# A nanobody and its interface with a YcbK family protein

The starting design was a 118-residue nanobody set against a YcbK family protein from Rhodobacterales, whose sequence here may represent only one domain. All structures and binding effects described were computed, and none was measured.

Target sequence: MISRRGFIGKVAAAAACSALSAIPALGADLDIPDPVRDNSRLDRLVPLIEPRLDLYNPHTRERKQVLFFGATGYNRAGIREINYLLRDWRQDEVVQMDVRLYWGLAAIRTAAMRDGLSGEIQVNSGFRSKATNDYLRSEGYGAAVNSFHLKGRAIDFVVKGGDVANVARYAQWLEIGGTGHYRGRFVHIDSGKPRVWFG

Starting nanobody: QVKLEESGGGLVQAGGSLRLSCAASGRTSSILDMGWFRQTPGKERELVAAIIRRTGGAHYADSVKGRFTISRDNAKSTVYLQMNSLKPEDTAVYYCAALLVGEYDWYWGPGTQVTVSS

Predicted structure:
């Protein structure tokens, strides 16, 4: 549920860590889609959402706070930072993720901060190569053969201090795409057709 | 649940070698991956190497590629880190870590000190 008292303030660019200048230019020349695509609730909220993510990857222990959109459109350096954090760390493979997911997470962060949470989002899985996906399947992880993670179109996450069920309901309400509620553990979002399941 | 016991740390001269061992006990069938992290004072723990339990595939940090090798003993639920061509910059506390199926954070051992003198 989104608060009617939303406030989207202009955020001064956070000092970007210069270490990310070494990230491959994999996403630098990609055609990043227009943020308003299909008149979903997420699309209507885009002008009101601070385009900032505060991400933690518990597998690599990397943390980034990144602005990904500004007055002139997408911040390509910021997009590259997020893509790198969401990489397949087992295979060290980076892809351009679907930026619809970044807007979805930014909306979720905004709602979390209005609820008094820090807005930090722990990312459990972003891009998964075929090798990594097959491995997780063999271990009984429940990953699909044609997972959206293989396409850079899915993220599994937890909001720090947040209730997984509430976050899943909000992600579903936003109409980001598919929403998986893994009870007590994490939320899955993807940029596929709207659908919901319990894991 | 799972207990991790590291060994093999110590003092070594630059250019030398050490072999770290980590024995896992308890619910070891729950282990998805094992790895080694290291930490210097004032910094976050960083991934050094990880090994995929079932396949033996390995991942390395760029700073250690070509010098360190992670391996396993399937029969003993033990992983090893062979550290060659050691540099003073490798000085750290080295932690064995296990990632359990269904978990998203690492389960840690107590750590072992590695000190590389010039």
């Amino acid at each position: 549920m989104i608060s009617r008292r939303g406030f989207i303030g202009k955020v001064a660019a956070a000092a970007a860590c210069s270490a990310l200048s070494a990230i491959p230019a994999l996403g630098a020349d990609l055609d990043i889609p227009d943020p308003v695509r299909d008149n979903s609730r997420l699309d209507r909220l885009v002008p009101l959402i601070e385009p900032r993510l505060d991400l933690y990857n518990p597998h690599t222990r990397e943390r980034k706070q990144v602005l990904f959109f500004g007055a002139t459109g997408y911040n390509r350096a910021g997009i590259r930072e997020i893509n790198y954090l969401l990489r397949d760390w087992r295979q060290d493979e980076v892809v351009q993720m679907d930026v619809r997911l970044y807007w979805g997470l930014a909306a979720i962060r905004t709602a979390a901060m209005r609820d008094g949470l820090s807005g930090e989002i722990q990312v459990n899985s972003g891009f998964r190569s075929k090798a990594t996906n097959d491995y997780l399947r063999s271990e009984g992880y429940g990953a699909a053969v044609n997972s959206f993670h293989l396409k850079g179109r899915a993220i599994d996450f937890v909001v720090k201090g947040g209730d997984v069920a509430n976050v899943a309901r909000y992600a579903q309400w936003l109409e980001i795409g598919g929403t998986g509620h893994y009870r007590g553990r994490f939320v899955h979002i993807d940029s596929g057709k709207p659908r919901v399941w319990f894991g | 649940q799972v207990k991790l016991e590291e060994s093999g740390g110590g003092l070594v001269q630059a250019g030398g070698s050490l072999r770290l061992s980590c024995a896992a006990s308890g619910r070891t069938s729950s282990i998805l991956d094992m790895g080694w992290f290291r930490q210097t004072p004032g910094k976050e723990r960083e991934l050094v190497a990880a090994i995929i339990r079932r396949t033996g595939g390995a991942h390395y940090a760029d700073s250690v590629k070509g010098r360190f090798t992670i391996s396993r003993d399937n029969a003993k639920s033990t992983v090893y880190l062979q550290m060659n061509s050691l540099k003073p910059e490798d000085t750290a506390v080295y932690y064995c870590a296990a990632l359990l199926v269904g978990e998203y954070d690492w389960y840690w051992g107590p750590g072992t000190q590695v000190t590389v003198s010039s």

Numbering runs sequentially along each chain and follows no antibody scheme. Both chains have an H59, which I distinguish throughout.

On one side of the interface, the binder's CDR1 and CDR2 met a target helix carrying Y135, L136 and E139. In the middle, binder A50, H59 and W106 gathered around target W89, while binder L99 and W106 lay against target H59. On the other side, framework residues F37, E44 and W108 engaged target R61. Each mutant was compared with the parent sequence, meaning the best design at that point.

## CDR1 and CDR3 across the binding face

With L32F/W106Q, the predicted affinity for the target fell sharply. In the parent, CDR1 residue L32 rested on target Y135, L136 and E139 and hydrogen-bonded to Y135 through its backbone. W106, in CDR3, lay against target H59 and W89 and hydrogen-bonded to the backbone of that histidine. The mutant could not be placed reliably, and with both sites altered, neither replacement could be blamed alone.

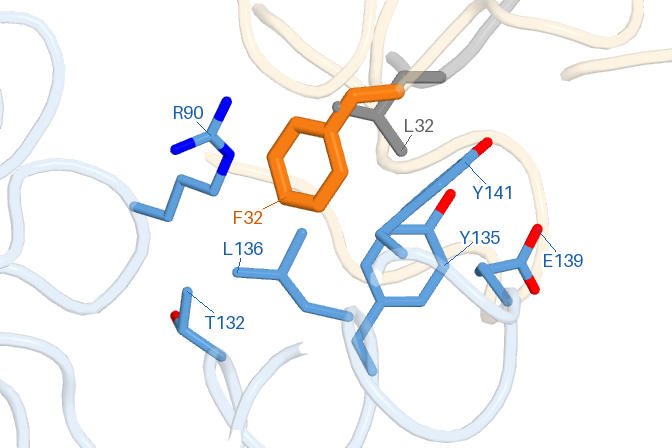
L32F near target Y135, L136 and E139, with the old side chain in gray, the new one in orange and target residues in blue. Here and below, any dashes link polar atoms that lie close in one sampled model; some don't hold up in repeat predictions, and the text doesn't count them.

With G102M, the binder likely ranked below the parent sequence. This CDR3 glycine had only grazed target Y141 and R185, whereas methionine settled against Y141. The added contact does not explain the decline, though the loop may have needed the backbone freedom of glycine.

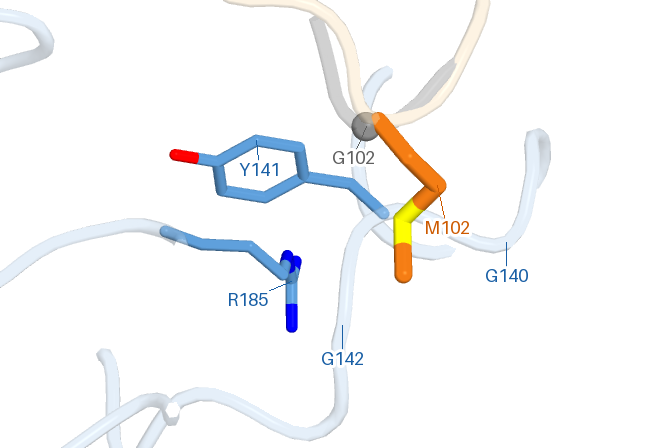
G102M beside target Y141 and R185.

Predicted binding also worsened with E103M. The CDR3 glutamate had no persistent target contact, yet the methionine mutant had no dependable binding mode. The contacts offer no reason, but an exposed position may simply have suited a polar side chain better than a greasy one.

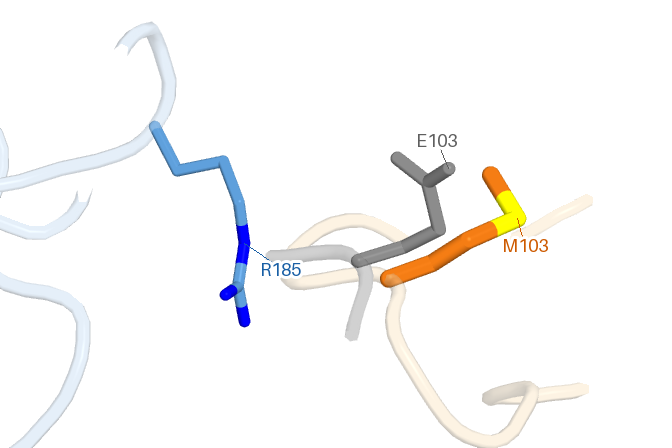
E103M with target R185.

For W106T, the model expected binding to fall steeply, and it found no convincing placement. Threonine is much too short to cover target H59 and W89 or to reach the histidine backbone as the indole could. Since this replacement stood alone, it suggested that the tryptophan was a principal anchor.

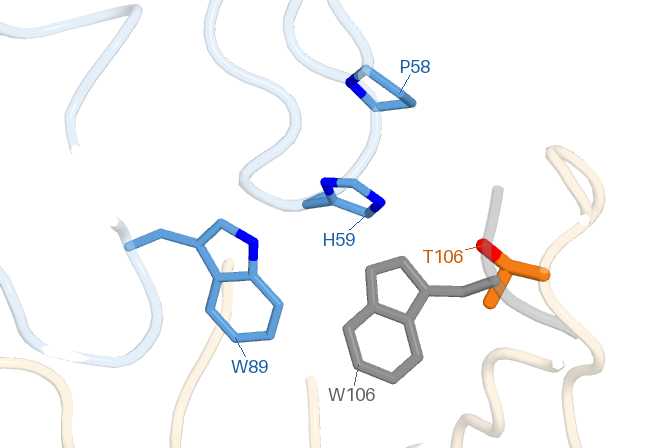
W106T overlaid on the earlier design's pose, with target P58, H59 and W89.

With D33G, computed affinity dropped a long way. In CDR1, D33 had formed a salt bridge with target R90 and a hydrogen bond with Y135. Glycine removed the side chain responsible, and the position of the nanobody became uncertain.

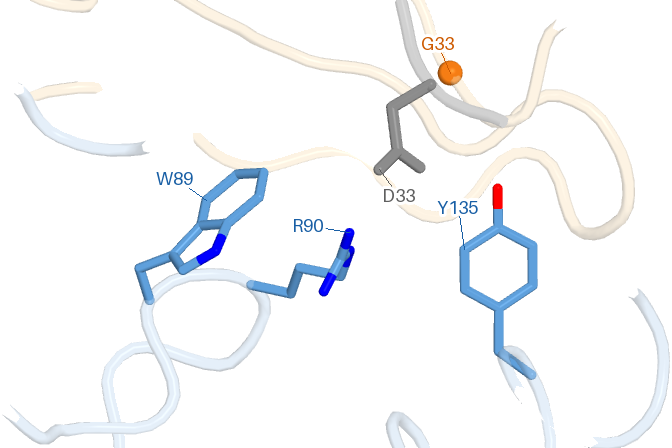
D33G on the earlier design's pose, near target W89, R90 and Y135.

With D33N, the binder likely ranked far below the parent too, again without a trustworthy complex. Asparagine keeps roughly the size of aspartate and can still hydrogen-bond, but it is neutral. I took this to mean that the negative charge facing target R90 mattered more than shape alone.

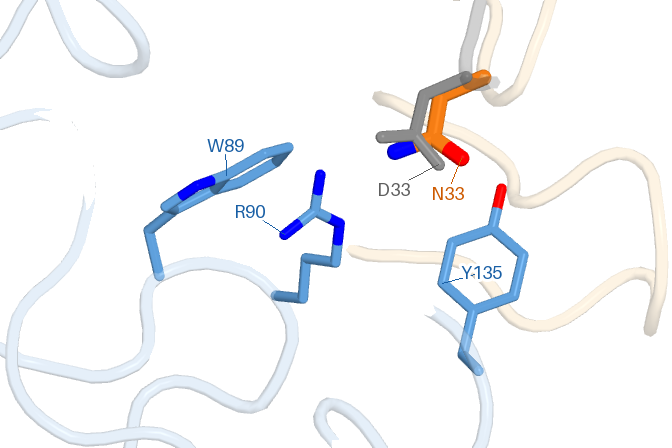
D33N superposed on the earlier design's pose, with target R90 and Y135.

Predicted binding held steady with E103Q, and the replacement was not kept. Where glutamate had no lasting partner, glutamine brushed target Y141, while binder R54 lost its packing against E139. Set beside the methionine mutant, this suggested that position 103 could do without its charge provided it stayed polar.

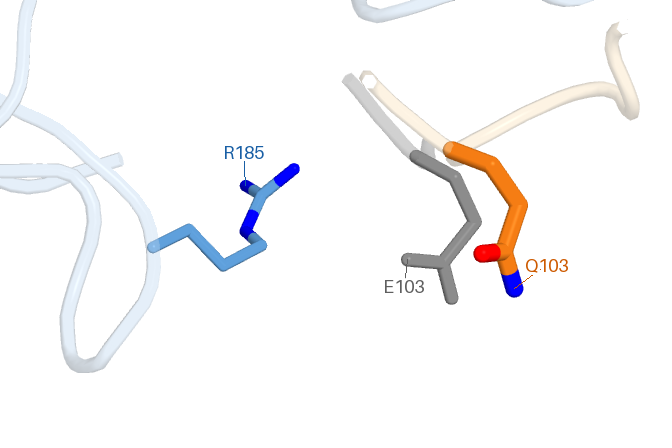
E103Q shown with target R185.

For V101H/W106L, the model expected a large fall in binding. V101, in CDR3, had made only glancing contact with target E139, and the mutant gave no reliable structure in which to judge the histidine. Leucine at 106 is hydrophobic but lacks both the broad ring and the hydrogen-bond donor of tryptophan. That fitted the other losses at 106, although V101H may have contributed.

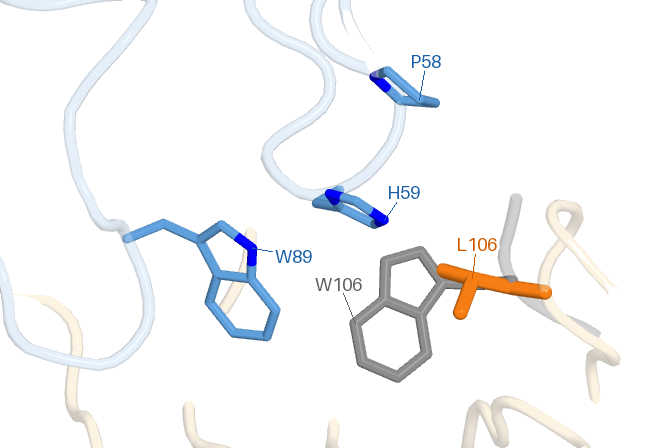
W106L placed on the earlier design's pose, against target P58, H59 and W89.

## CDR2, the target helix and the neighboring loops

With R54Y, the modelled affinity fell. The CDR2 arginine had lain along target E139 and formed a salt bridge with it. Tyrosine cannot pair charges and puts a rigid ring beside the helix. Either might have mattered, but the mutant's placement was too uncertain to tell.

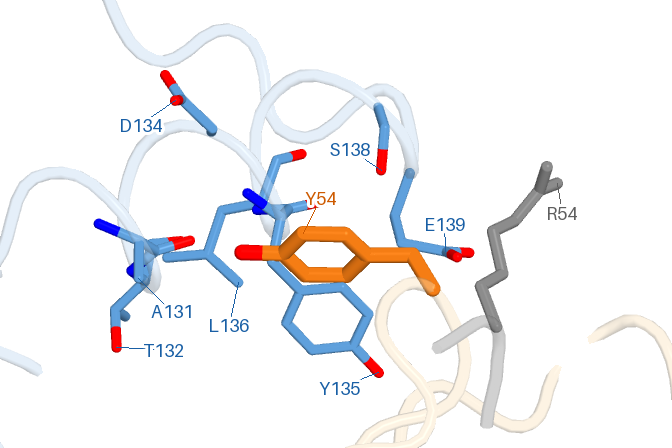
R54Y on the earlier design's pose, beside target Y135, S138 and E139.

With D33Y/I52P, the binder likely ranked far below the parent, and no credible complex emerged. Tyrosine removed the charge that binder D33 had offered target R90. Proline replaced a CDR2 isoleucine that had rested on target Y135, and may also have distorted the backbone. Losing D33 had been costly by itself, so the proline's share remained unknown.

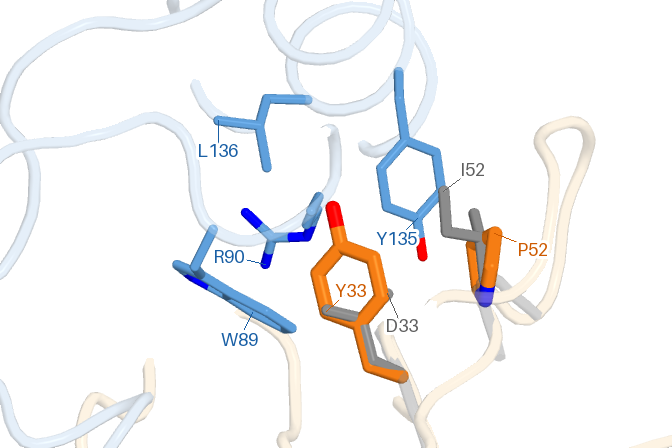
D33Y/I52P overlaid on the earlier design's pose, with target W89, R90 and Y135.

Predicted binding worsened greatly with R54I, which also left the complex poorly defined. Like tyrosine, isoleucine gave up the salt bridge to target E139. It also branches close to the backbone, so its steeper decline might have reflected crowding or strain in the CDR2 turn.

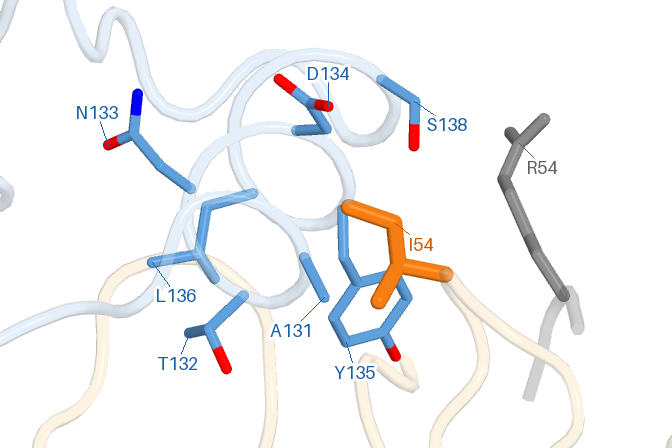
R54I superposed on the earlier design's pose, near target D134, Y135 and S138.

For I52V/D105E, the model expected binding to rise, and this mutant became the parent sequence. Valine kept the contact with target Y135 using a smaller side chain. In CDR3, D105 had skimmed target Y56, P58 and R61, and glutamate skimmed Y56, P58 and Q122. Elsewhere, binder R54 gained a hydrogen bond to target S138 but stopped packing on E139. Binder D33 lost its hydrogen bond to Y135, and A50 lost its contact with W89. This mixed exchange did not clearly explain the gain, and neither replacement was tested alone.

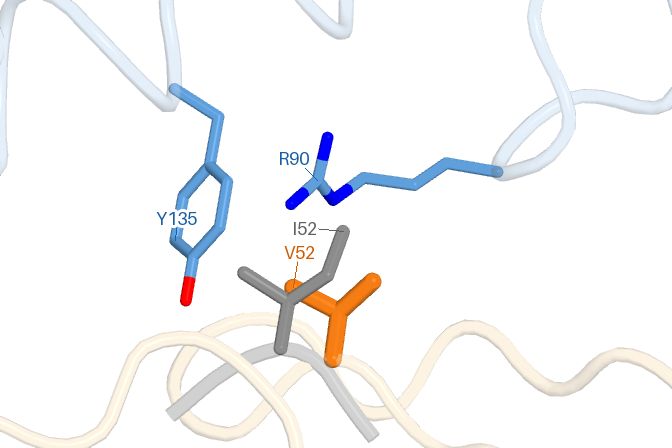
I52V with target R90 and Y135.

With G57N, the predicted affinity stayed about where it was, and the parent was retained. The CDR2 glycine had no regular partner, and asparagine reached target Q91 only lightly. This edge of the interface apparently had room for a small polar side chain but little use for one.

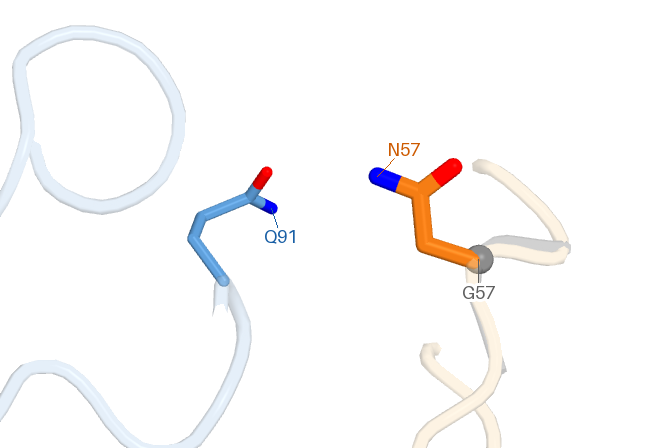
G57N next to target Q91.

With L32A/R54S, the binder likely ranked far below the parent. Alanine kept the backbone hydrogen bond to target Y135 but lost the leucine's packing on Y135, L136 and E139. Serine hydrogen-bonded to E139, in place of an arginine that had lain on Y135, hydrogen-bonded to S138 and paired with the charge of E139. Framework R45 also lost a backbone hydrogen bond to target R61. The thinner contact with the helix was a plausible cause, though I could not divide it between the replacements.

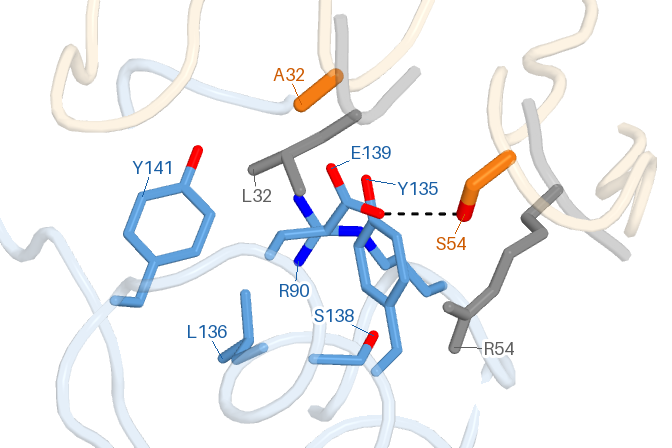
L32A/R54S with target Y135, L136, S138 and E139.

## The rim and center of the interface

Predicted binding worsened with E105F. The glutamate's light contacts with target Y56, P58 and Q122 disappeared, phenylalanine found no stable partner, and binder R54 lost its hydrogen bond to S138. An aromatic ring with nothing to bury itself against was probably a poor exchange for an acid at this rim position.

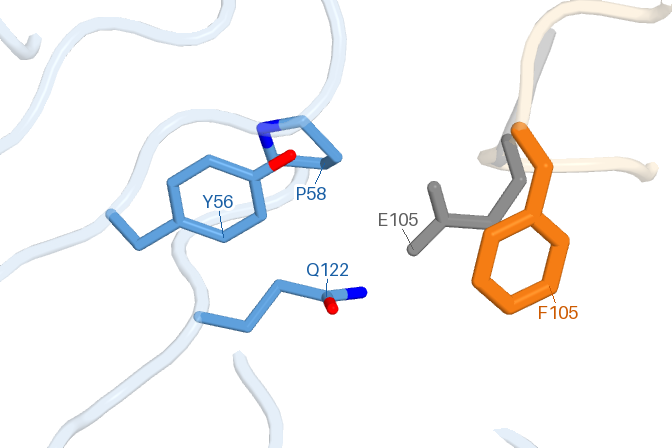
E105F near target Y56, P58 and Q122.

For L32F/L99G, the model expected binding to drop heavily and could not settle on a complex. Phenylalanine put a larger ring where leucine had fitted the target helix, while glycine removed the CDR3 side chain that had rested on target H59. Every mutant at position 32 had fared badly, but each carried a second replacement, so the case for leucine stayed circumstantial.

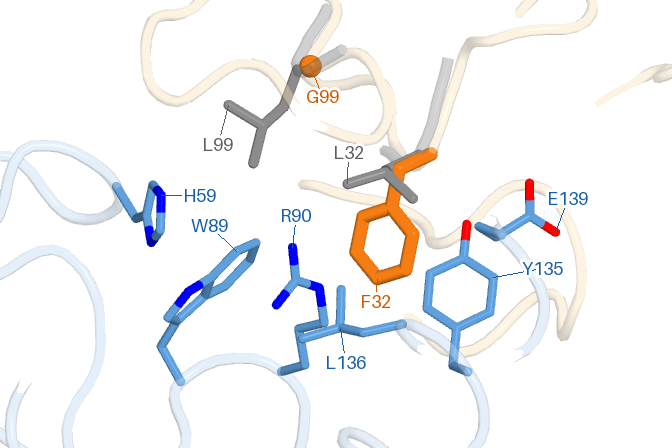
L32F/L99G on the earlier design's pose, with target H59, W89, Y135 and L136.

With R54G, the computed affinity rose, and the replacement was carried forward. Glycine only grazed target Y135, giving up the arginine's packing there, its hydrogen bond to S138 and its salt bridge to E139. However, binder D33 recovered its hydrogen bond to Y135, the R53 backbone bonded to that same tyrosine, and framework L47 came to rest on target T60.

Loss of the arginine's salt bridge was therefore unlikely to be the whole explanation for the tyrosine and isoleucine results, although those came from an earlier parent. My reading is that glycine let the CDR2 turn settle against the helix in a way that bulky residues, and perhaps even serine, could not.

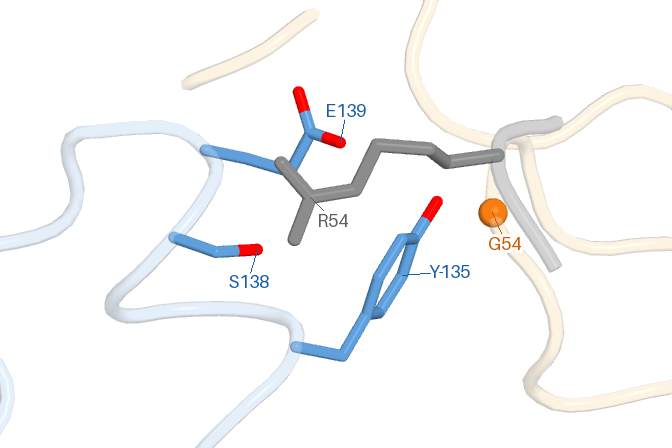
R54G beside target Y135, S138 and E139.

## What the target wants from a binder

The best design carried I52V/R54G/D105E and ranked far above the start in predicted binding, with a moderately confident interface.

Final nanobody: QVKLEESGGGLVQAGGSLRLSCAASGRTSSILDMGWFRQTPGKERELVAAIVRGTGGAHYADSVKGRFTISRDNAKSTVYLQMNSLKPEDTAVYYCAALLVGEYEWYWGPGTQVTVSS

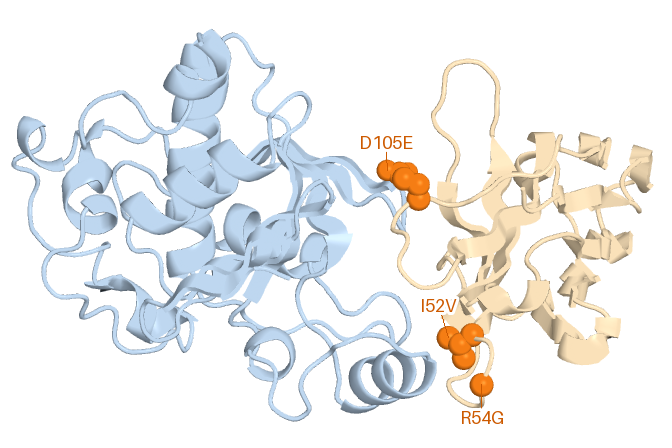
The whole final complex, with the target in pale blue, the binder in pale orange and the side chains that differ from the start as orange spheres.

The predictions favor, most clearly, tryptophan at binder position 106 against target H59 and W89, and aspartate at 33 facing target R90 and Y135. Every mutant that disturbed either ranked far lower.

At the target helix, they favor medium-sized aliphatic residues, with binder L32 and V52 against Y135, although neither position was tested alone. Glycine was the preferred residue at 54. In the final model, neighboring R53 supplied the salt bridge to target E139, so that acid still had a positive partner.

Around the rim, the predictions favor glycine at binder 102, whose backbone hydrogen-bonded to target Y141 in the final complex, a polar residue at 103 and an acidic one at 105. Binder L99 remained on target H59, and Y104 lay against N124 and F186. Framework F37, E44, R45 and W108 surrounded target R61, and binder K65 paired with target D92, which still sat near the like charge of binder D62. These framework positions were never varied, so their importance is inferred from structure alone.

The changes to avoid, by these predictions, are shrinking the tryptophan at 106, neutralizing the aspartate at 33, and placing bulky hydrophobic side chains at 54, 102, 103 or 105, even where one appears to add a contact.